Interviewer: What surface of the UPF0102 protein Xfasm12_1748, from Xylella fastidiosa, does this 85-residue minibinder cover?

Target sequence: MLNRRDCGAAVEVAARRHLERAGLRWLASNVCFRGGELDLVMYDVMSVVFVEVRYRQQESHGSAAQSVDRRKRRKLVMAAQLFLQRHPFLAQVPCRFDVVEGAGRPLQLHWIRDAFRLDDC

Starting binder: MTFGDRLFARYAPRASPSLRAKLREYDALDISLGALYDVRRESREEDGDEEMVEMAAELIARIKAEMDALLAEIRRDLRREGLAA

This is the structural model for those sequences.
């Protein structure tokens, strides 16, 4: 039986594999900075993709593509900028932020491409 | 349009691959700078989060310094490639 901690880790593994099957290349997982953390960092044809992975206990009828709230977005932007400062080669390409939501039993993944960009503020 | 976007659009079509990469990097940094200004402003005004404000200010200063240095390189390369007056 999975607890919340194990469930979160399982969703992250599933999300990474889902994105890899779609052709993205994995760069990093669980990168922590003082101001925030990044769940997954992927590379997709000339783009760095920062992926927020979430698990929801219940399935939505409408779009699962609720936008990341403003405070969480600011933390993600800070963490992404700190990551890019440590990887100058990646600073030459654009970046985007995606969300992968896991829900249900068995686990279902919903990948929300381009949930927001740096210039959406 | 940002200055970085205008700079890229103006010179990239005729630039060497090396110079084009620098123009692309400058544009990316300019976008990042704008986002950090928004983070700083919003953290101050909406959250009162002084720690985030200070962190954003530090990154802003570093990115501005990087952009200044990169722009100097770009201008030198533009002259070397015969693209600048």
């Amino acid at each position: 039986m999975l607890n919340r901690r194990d469930c979160g880790a399982a969703v992250e593994v599933a999300a990474r594999r889902h994105l890899e099957r779609a052709g993205l290349r994995w760069l990093a997982s669980n990168v922590c900075f003082r101001g925030g953390e990044l769940d997954l960092v992927m590379y997709d044809v000339m783009s760095v993709v920062f992926v927020e992975v979430r698990y929801r206990q219940q399935e939505s009828h409408g779009s699962a593509a609720q936008s990341v709230d403003r405070r969480k977005r600011r933390k993600l932007v800070m963490a992404a900028q700190l990551f890019l400062q440590r990887h100058p080669f990646l600073a030459q390409v654009p970046c985007r932020f995606d969300v992968v939501e896991g829900a249900g039993r068995p686990l279902q993944l919903h990948w929300i491409r381009d949930a927001f960009r740096l210039d959406d503020c | 349009m940002t200055f970085g976007d205008r700079l890229f659009a103006r010179y990239a079509p005729r630039a060497s691959p090396s110079l084009r990469a620098k123009l692309r990097e400058y544009d990316a940094l300019d976008i990042s700078l704008g986002a950090l200004y928004d983070v700083r402003r919003e953290s101050r005004e909406e959250d009162g989060d002084e720690e985030m404000v200070e962190m954003a200010a530090e990154l802003i200063a570093r990115i501005k310094a990087e952009m200044d240095a990169l722009l100097a390189e770009i201008r030198r390369d533009l002259r070397r490639e015969g693209l600048a007056a």

Designer: Its second and third helices cover a helical stretch of the target running from basic R70, R71 and R74, through hydrophobic V77 and M78, to polar Q81 and Q85. They also reach target R34, Q92 and the tail around L118. All structures and binding effects here are predicted, not measured. Each design is compared with the reference, the best so far.

Interviewer: Binder A28 on helix 2 grazes target V93, and binder E66 on helix 3 grazes target Q85. Are A28L and E66Q tolerated together?

Designer: No, predicted affinity falls. The model cannot place this design reliably, and the pair alone cannot show which edit is responsible.

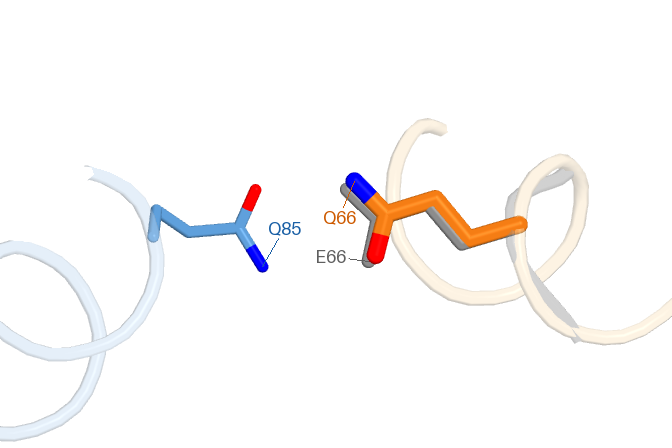
E66Q overlaid on the reference pose near target Q85, with the old side chain gray, the new one orange and target residues blue. These views use one predicted model apiece and draw its polar contacts as dashes; the description keeps to bonds found in a majority of the models.

Interviewer: Does A28L alone, beside target V93, strengthen or weaken the complex?

Designer: It weakens the modelled complex and leaves its arrangement uncertain. In this reference, the larger side chain may not settle easily against the target.

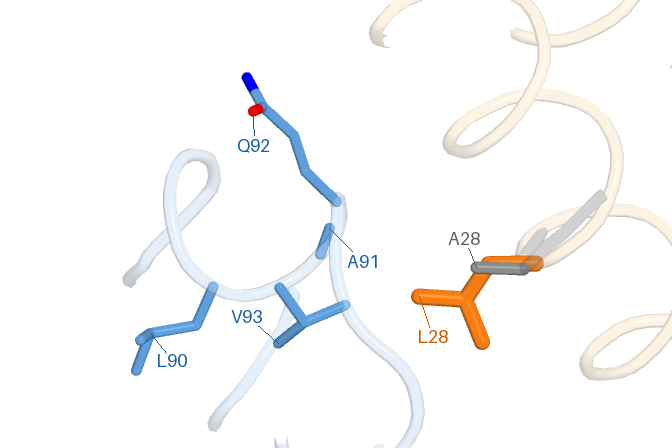
A28L overlaid on the reference pose, with target L90, A91, Q92 and V93.

Interviewer: M52 on binder helix 3 rests against target M78. In what direction, if any, would M52Q move binding?

Designer: Downward, by prediction, with no dependable geometry. Polar glutamine is probably a poorer partner for a hydrophobic methionine.

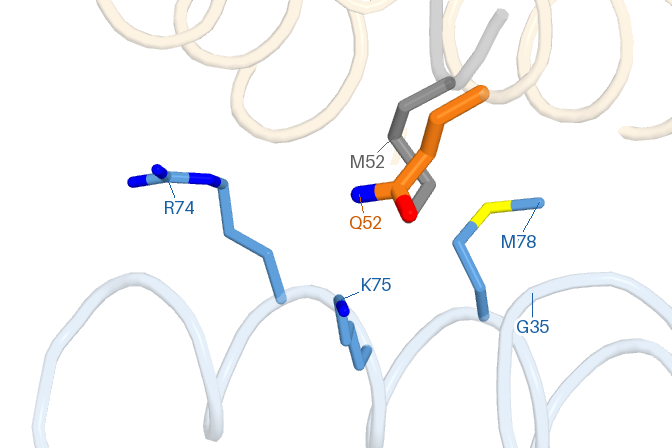
M52Q with target G35, R74, K75 and M78.

Interviewer: On helix 2, binder V39 lies against target R74 and V77, while binder E46 forms salt bridges with target R70 and R74. Is the design with V39F and E46Y the better binder?

Designer: No, it is predicted to be far worse, and its placement is unresolved. Phenylalanine may crowd the site, and tyrosine removes a charge facing two arginines, but their effects cannot be separated.

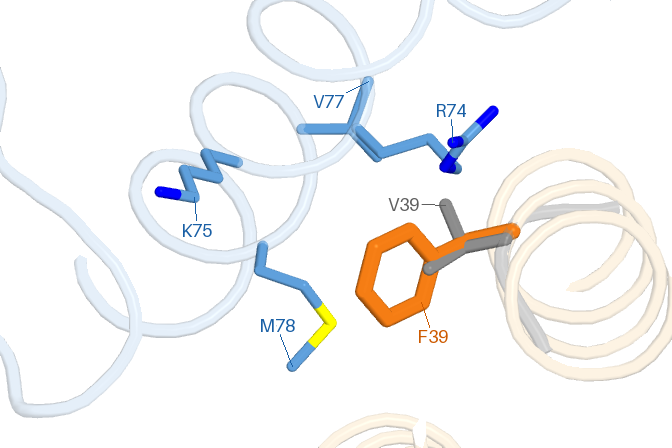
V39F overlaid on the reference pose, with target R74, K75, V77 and M78.

Interviewer: On helix 3, binder M55 contacts target R34 and M78, and binder R62 brushes target Q85. Is M55V with R62L worse than the reference?

Designer: Yes, computed binding is worse, with no trustworthy contacts to inspect. Valine's shorter reach could matter, as could placing leucine beside a polar residue.

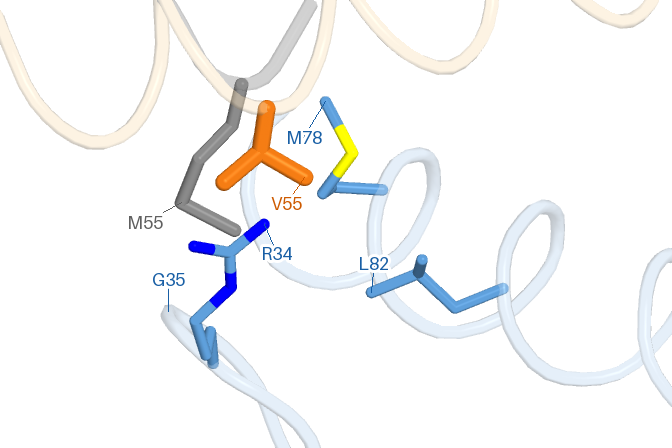
M55V with target R34, G35, M78 and L82.

Interviewer: A21 on binder helix 2 has no lasting target contact. Does A21T, with R62N beside target Q85, make the binder stickier?

Designer: No, it is predicted to be about equally sticky, so neither edit is kept. Threonine makes no steady contact either, and asparagine still only brushes target Q85, suggesting both positions are peripheral.

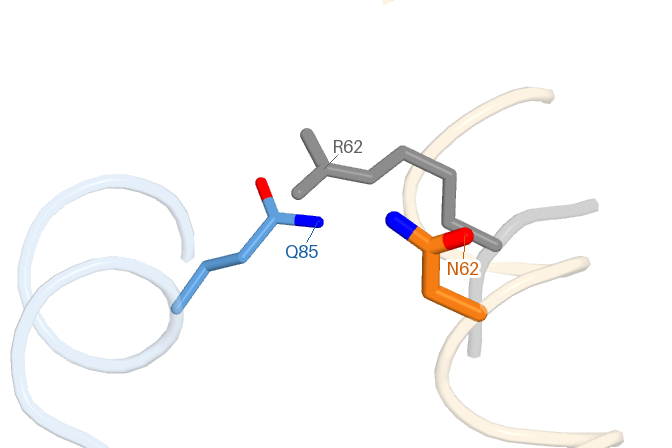
R62N with target Q85.

Interviewer: D47 on binder helix 2 forms salt bridges with target R71 and R74. Is D47Y tolerated without loss of affinity?

Designer: No, predicted affinity drops sharply, and no reliable complex emerges. A bulky ring may fit poorly among those arginines, although this edit changes size and charge at once.

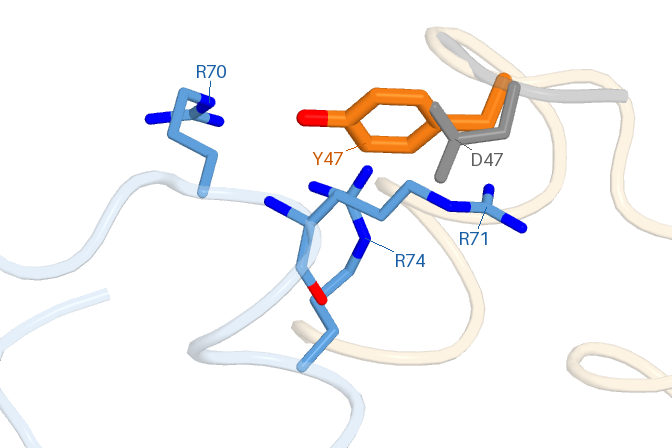
D47Y overlaid on the reference pose, with target R70, R71 and R74.

Interviewer: I31 on binder helix 2 leans on target L118. Does I31Y strengthen or weaken the complex?

Designer: It greatly weakens the predicted complex. The new contacts are uncertain, but tyrosine may be too large for a spot where two aliphatic side chains meet.

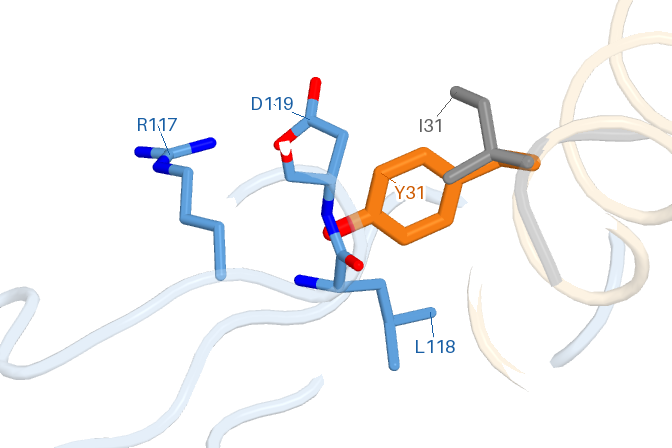
I31Y overlaid on the reference pose, with target R117, L118 and D119.

Interviewer: Also on helix 2, binder Y37 has no stable target contact, and binder D38 sits against target C121. Which way, if any, would Y37E with D38R move binding?

Designer: Far upward in the prediction, making this the reference. Binder E37 has no steady partner and R38 only skims target C121, so these contacts don't explain the gain. Arginine may suit the acidic tail around target D119 and D120, but neither edit can take sole credit.

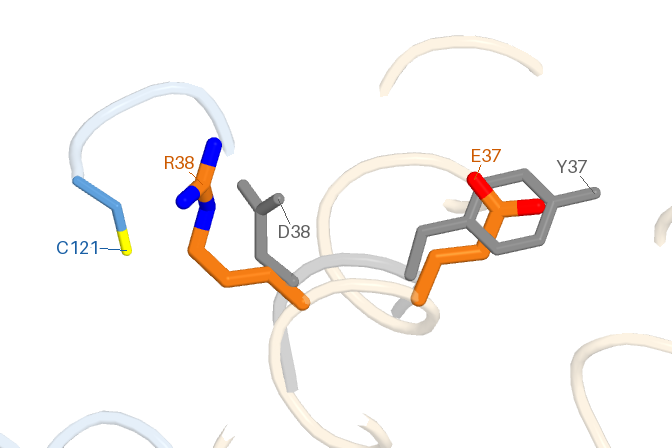
D38R and Y37E with target C121.

Interviewer: Binder E66 only just reaches target Q85. Is E66Q on this reference predicted to give the better binder?

Designer: Yes, predicted better, and it is carried forward. Glutamine hydrogen-bonds to target Q85, plausibly because its amide can both donate and accept. Elsewhere, binder E25 gains packing against target Q92, and binder V39 against target M78.

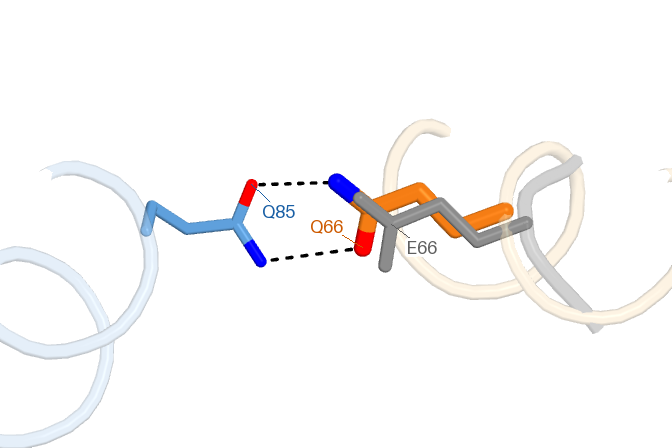
E66Q with target Q85.

Interviewer: S43 on binder helix 2 grazes target R74, while binder D47 now rests on target R71 and keeps its salt bridge to R74. Does S43W with D47Y bind worse than the reference?

Designer: Yes, far worse by prediction, with no settled placement. Two large rings may crowd the basic patch. D47Y is damaging alone in the starting binder, so tryptophan's share is unknown.

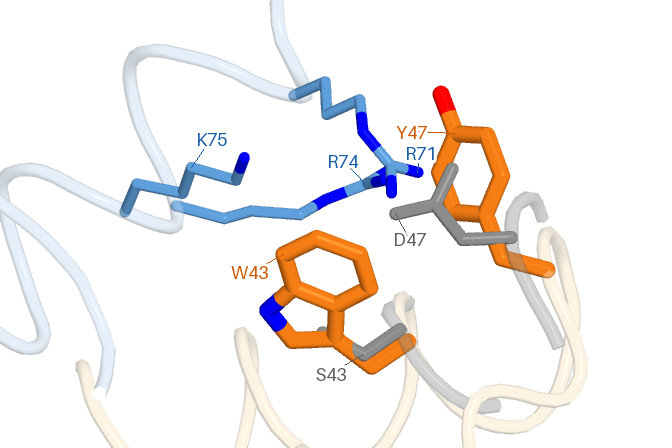
D47Y and S43W with target R71, R74 and K75.

Interviewer: R24 on binder helix 2 lightly touches target Q92. Does R24H make the binder stickier?

Designer: No, expected binding is about equal, and the reference stays. Histidine keeps the same marginal contact, which probably contributes little.

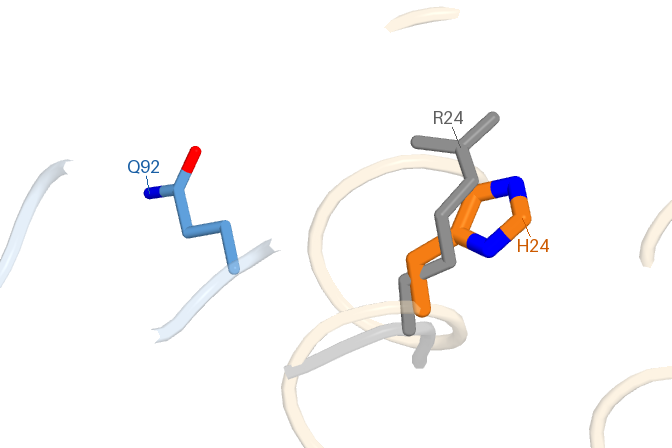
R24H with target Q92.

Interviewer: A35 on binder helix 2 nestles against target L118. Is A35P tolerated?

Designer: Yes, with predicted affinity about unchanged, though it is not kept. Proline still meets target L118, and binder A28 gains packing with target Q92. Binder E25, I31 and S32 lose their respective contacts with target Q92, L118 and Q81. Proline may distort the helix, but the contacts don't explain why binding is expected to hold.

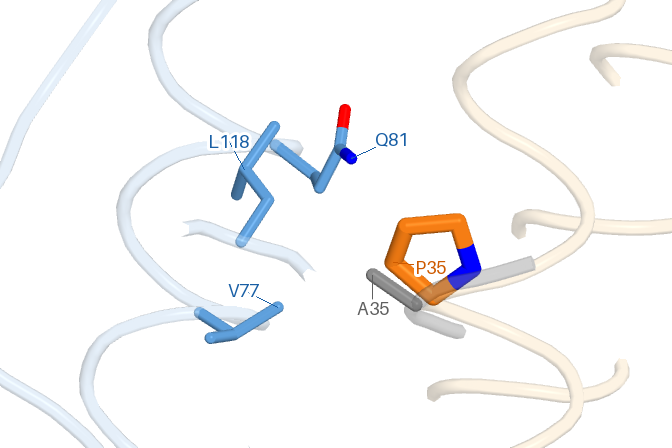
A35P with target V77, Q81 and L118.

Interviewer: Binder A28 now brushes target A91. Does A28L strengthen or weaken this complex?

Designer: It strengthens the modelled complex and joins the reference. Leucine packs against target Q92, V93 and P94, although binder E25 loses its packing with target Q92, and binder M55 with target M78. The same edit hurts the starting design, so the intervening edits may seat the binder in a way that lets leucine fit.

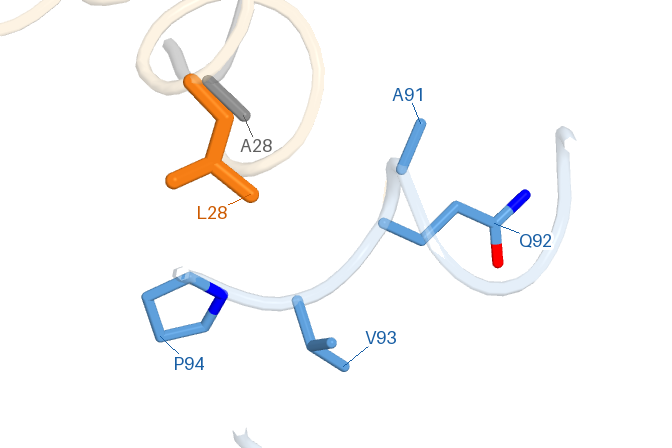
A28L with target A91, Q92, V93 and P94.

Interviewer: On helix 2, binder S32 hydrogen-bonds to target Q81, while binder E37 lacks a steady partner. Where would S32D with E37Y move binding?

Designer: Downward, according to the prediction. Aspartate keeps the hydrogen bond and packs against target Q81, tyrosine finds no stable contact, and binder M55 regains target M78. Those contacts don't explain the loss. Partly burying a charge at binder position 32, or removing one at 37, might be the cost.

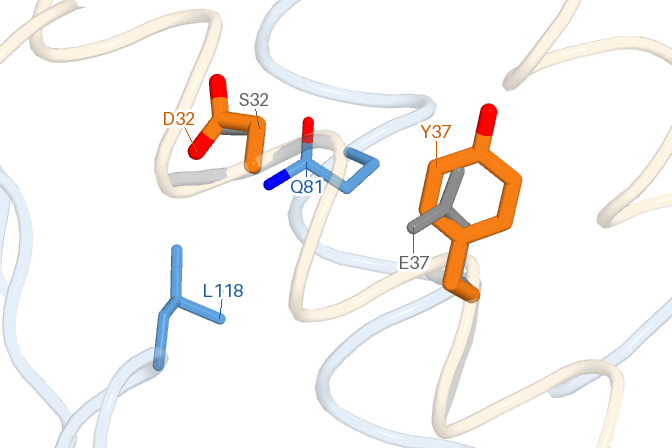
S32D and E37Y with target Q81 and L118.

Interviewer: Binder D47 still contacts target R71 and pairs with R74. Is the D47N design the better binder?

Designer: No, it is predicted to be comparable, so aspartate stays. Asparagine holds no steady contact, binder R38 loses a hydrogen bond to the backbone of target L118, and binder M55 regains target M78. The salt bridge seems dispensable here, suggesting that tyrosine's problem is mainly bulk.

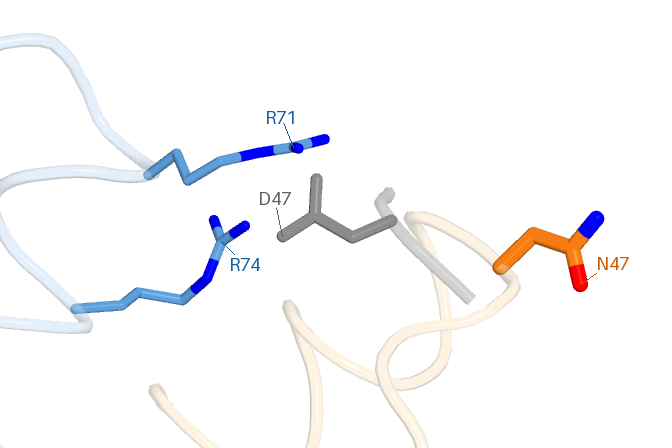
D47N with target R71 and R74.

Interviewer: Which design ranks best overall?

Designer: The one carrying A28L, Y37E, D38R and E66Q. It is predicted to bind far better than the start, with a confidently modelled interface.

Final sequence: MTFGDRLFARYAPRASPSLRAKLREYDLLDISLGALERVRRESREEDGDEEMVEMAAELIARIKAQMDALLAEIRRDLRREGLAA

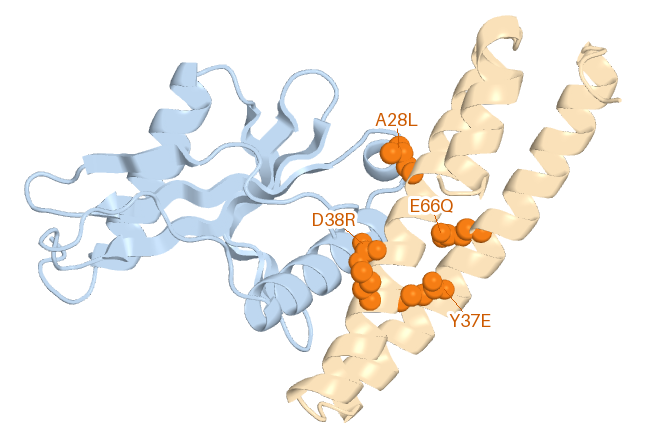
The final complex, with the target pale blue, the binder pale orange and side chains that differ from the start as orange spheres.

Interviewer: What does this target want from a binder?

Designer: The predictions favor a hydrophobic center, with binder V39, M52 and L59 around target M78, and binder I31 and A35 against target L118. Binder L28 helps near target V93, but only in the design carrying the other retained edits.

Around that center, they favor complementary polar groups. Acidic binder E42 and E46 face target R70 and R74, and binder E51 joins M55 at target R34. Neutral binder S32 and Q66 hydrogen-bond to target Q81 and Q85, respectively. Binder E37 and R38 are favored as a pair, with the arginine reaching the target's tail.

They disfavor tyrosine at binder position 31, glutamine at 52, and tyrosine at 47, where compact aspartate or asparagine serves. V39F with E46Y, M55V with R62L, and S32D with E37Y are also disfavored, though only as pairs.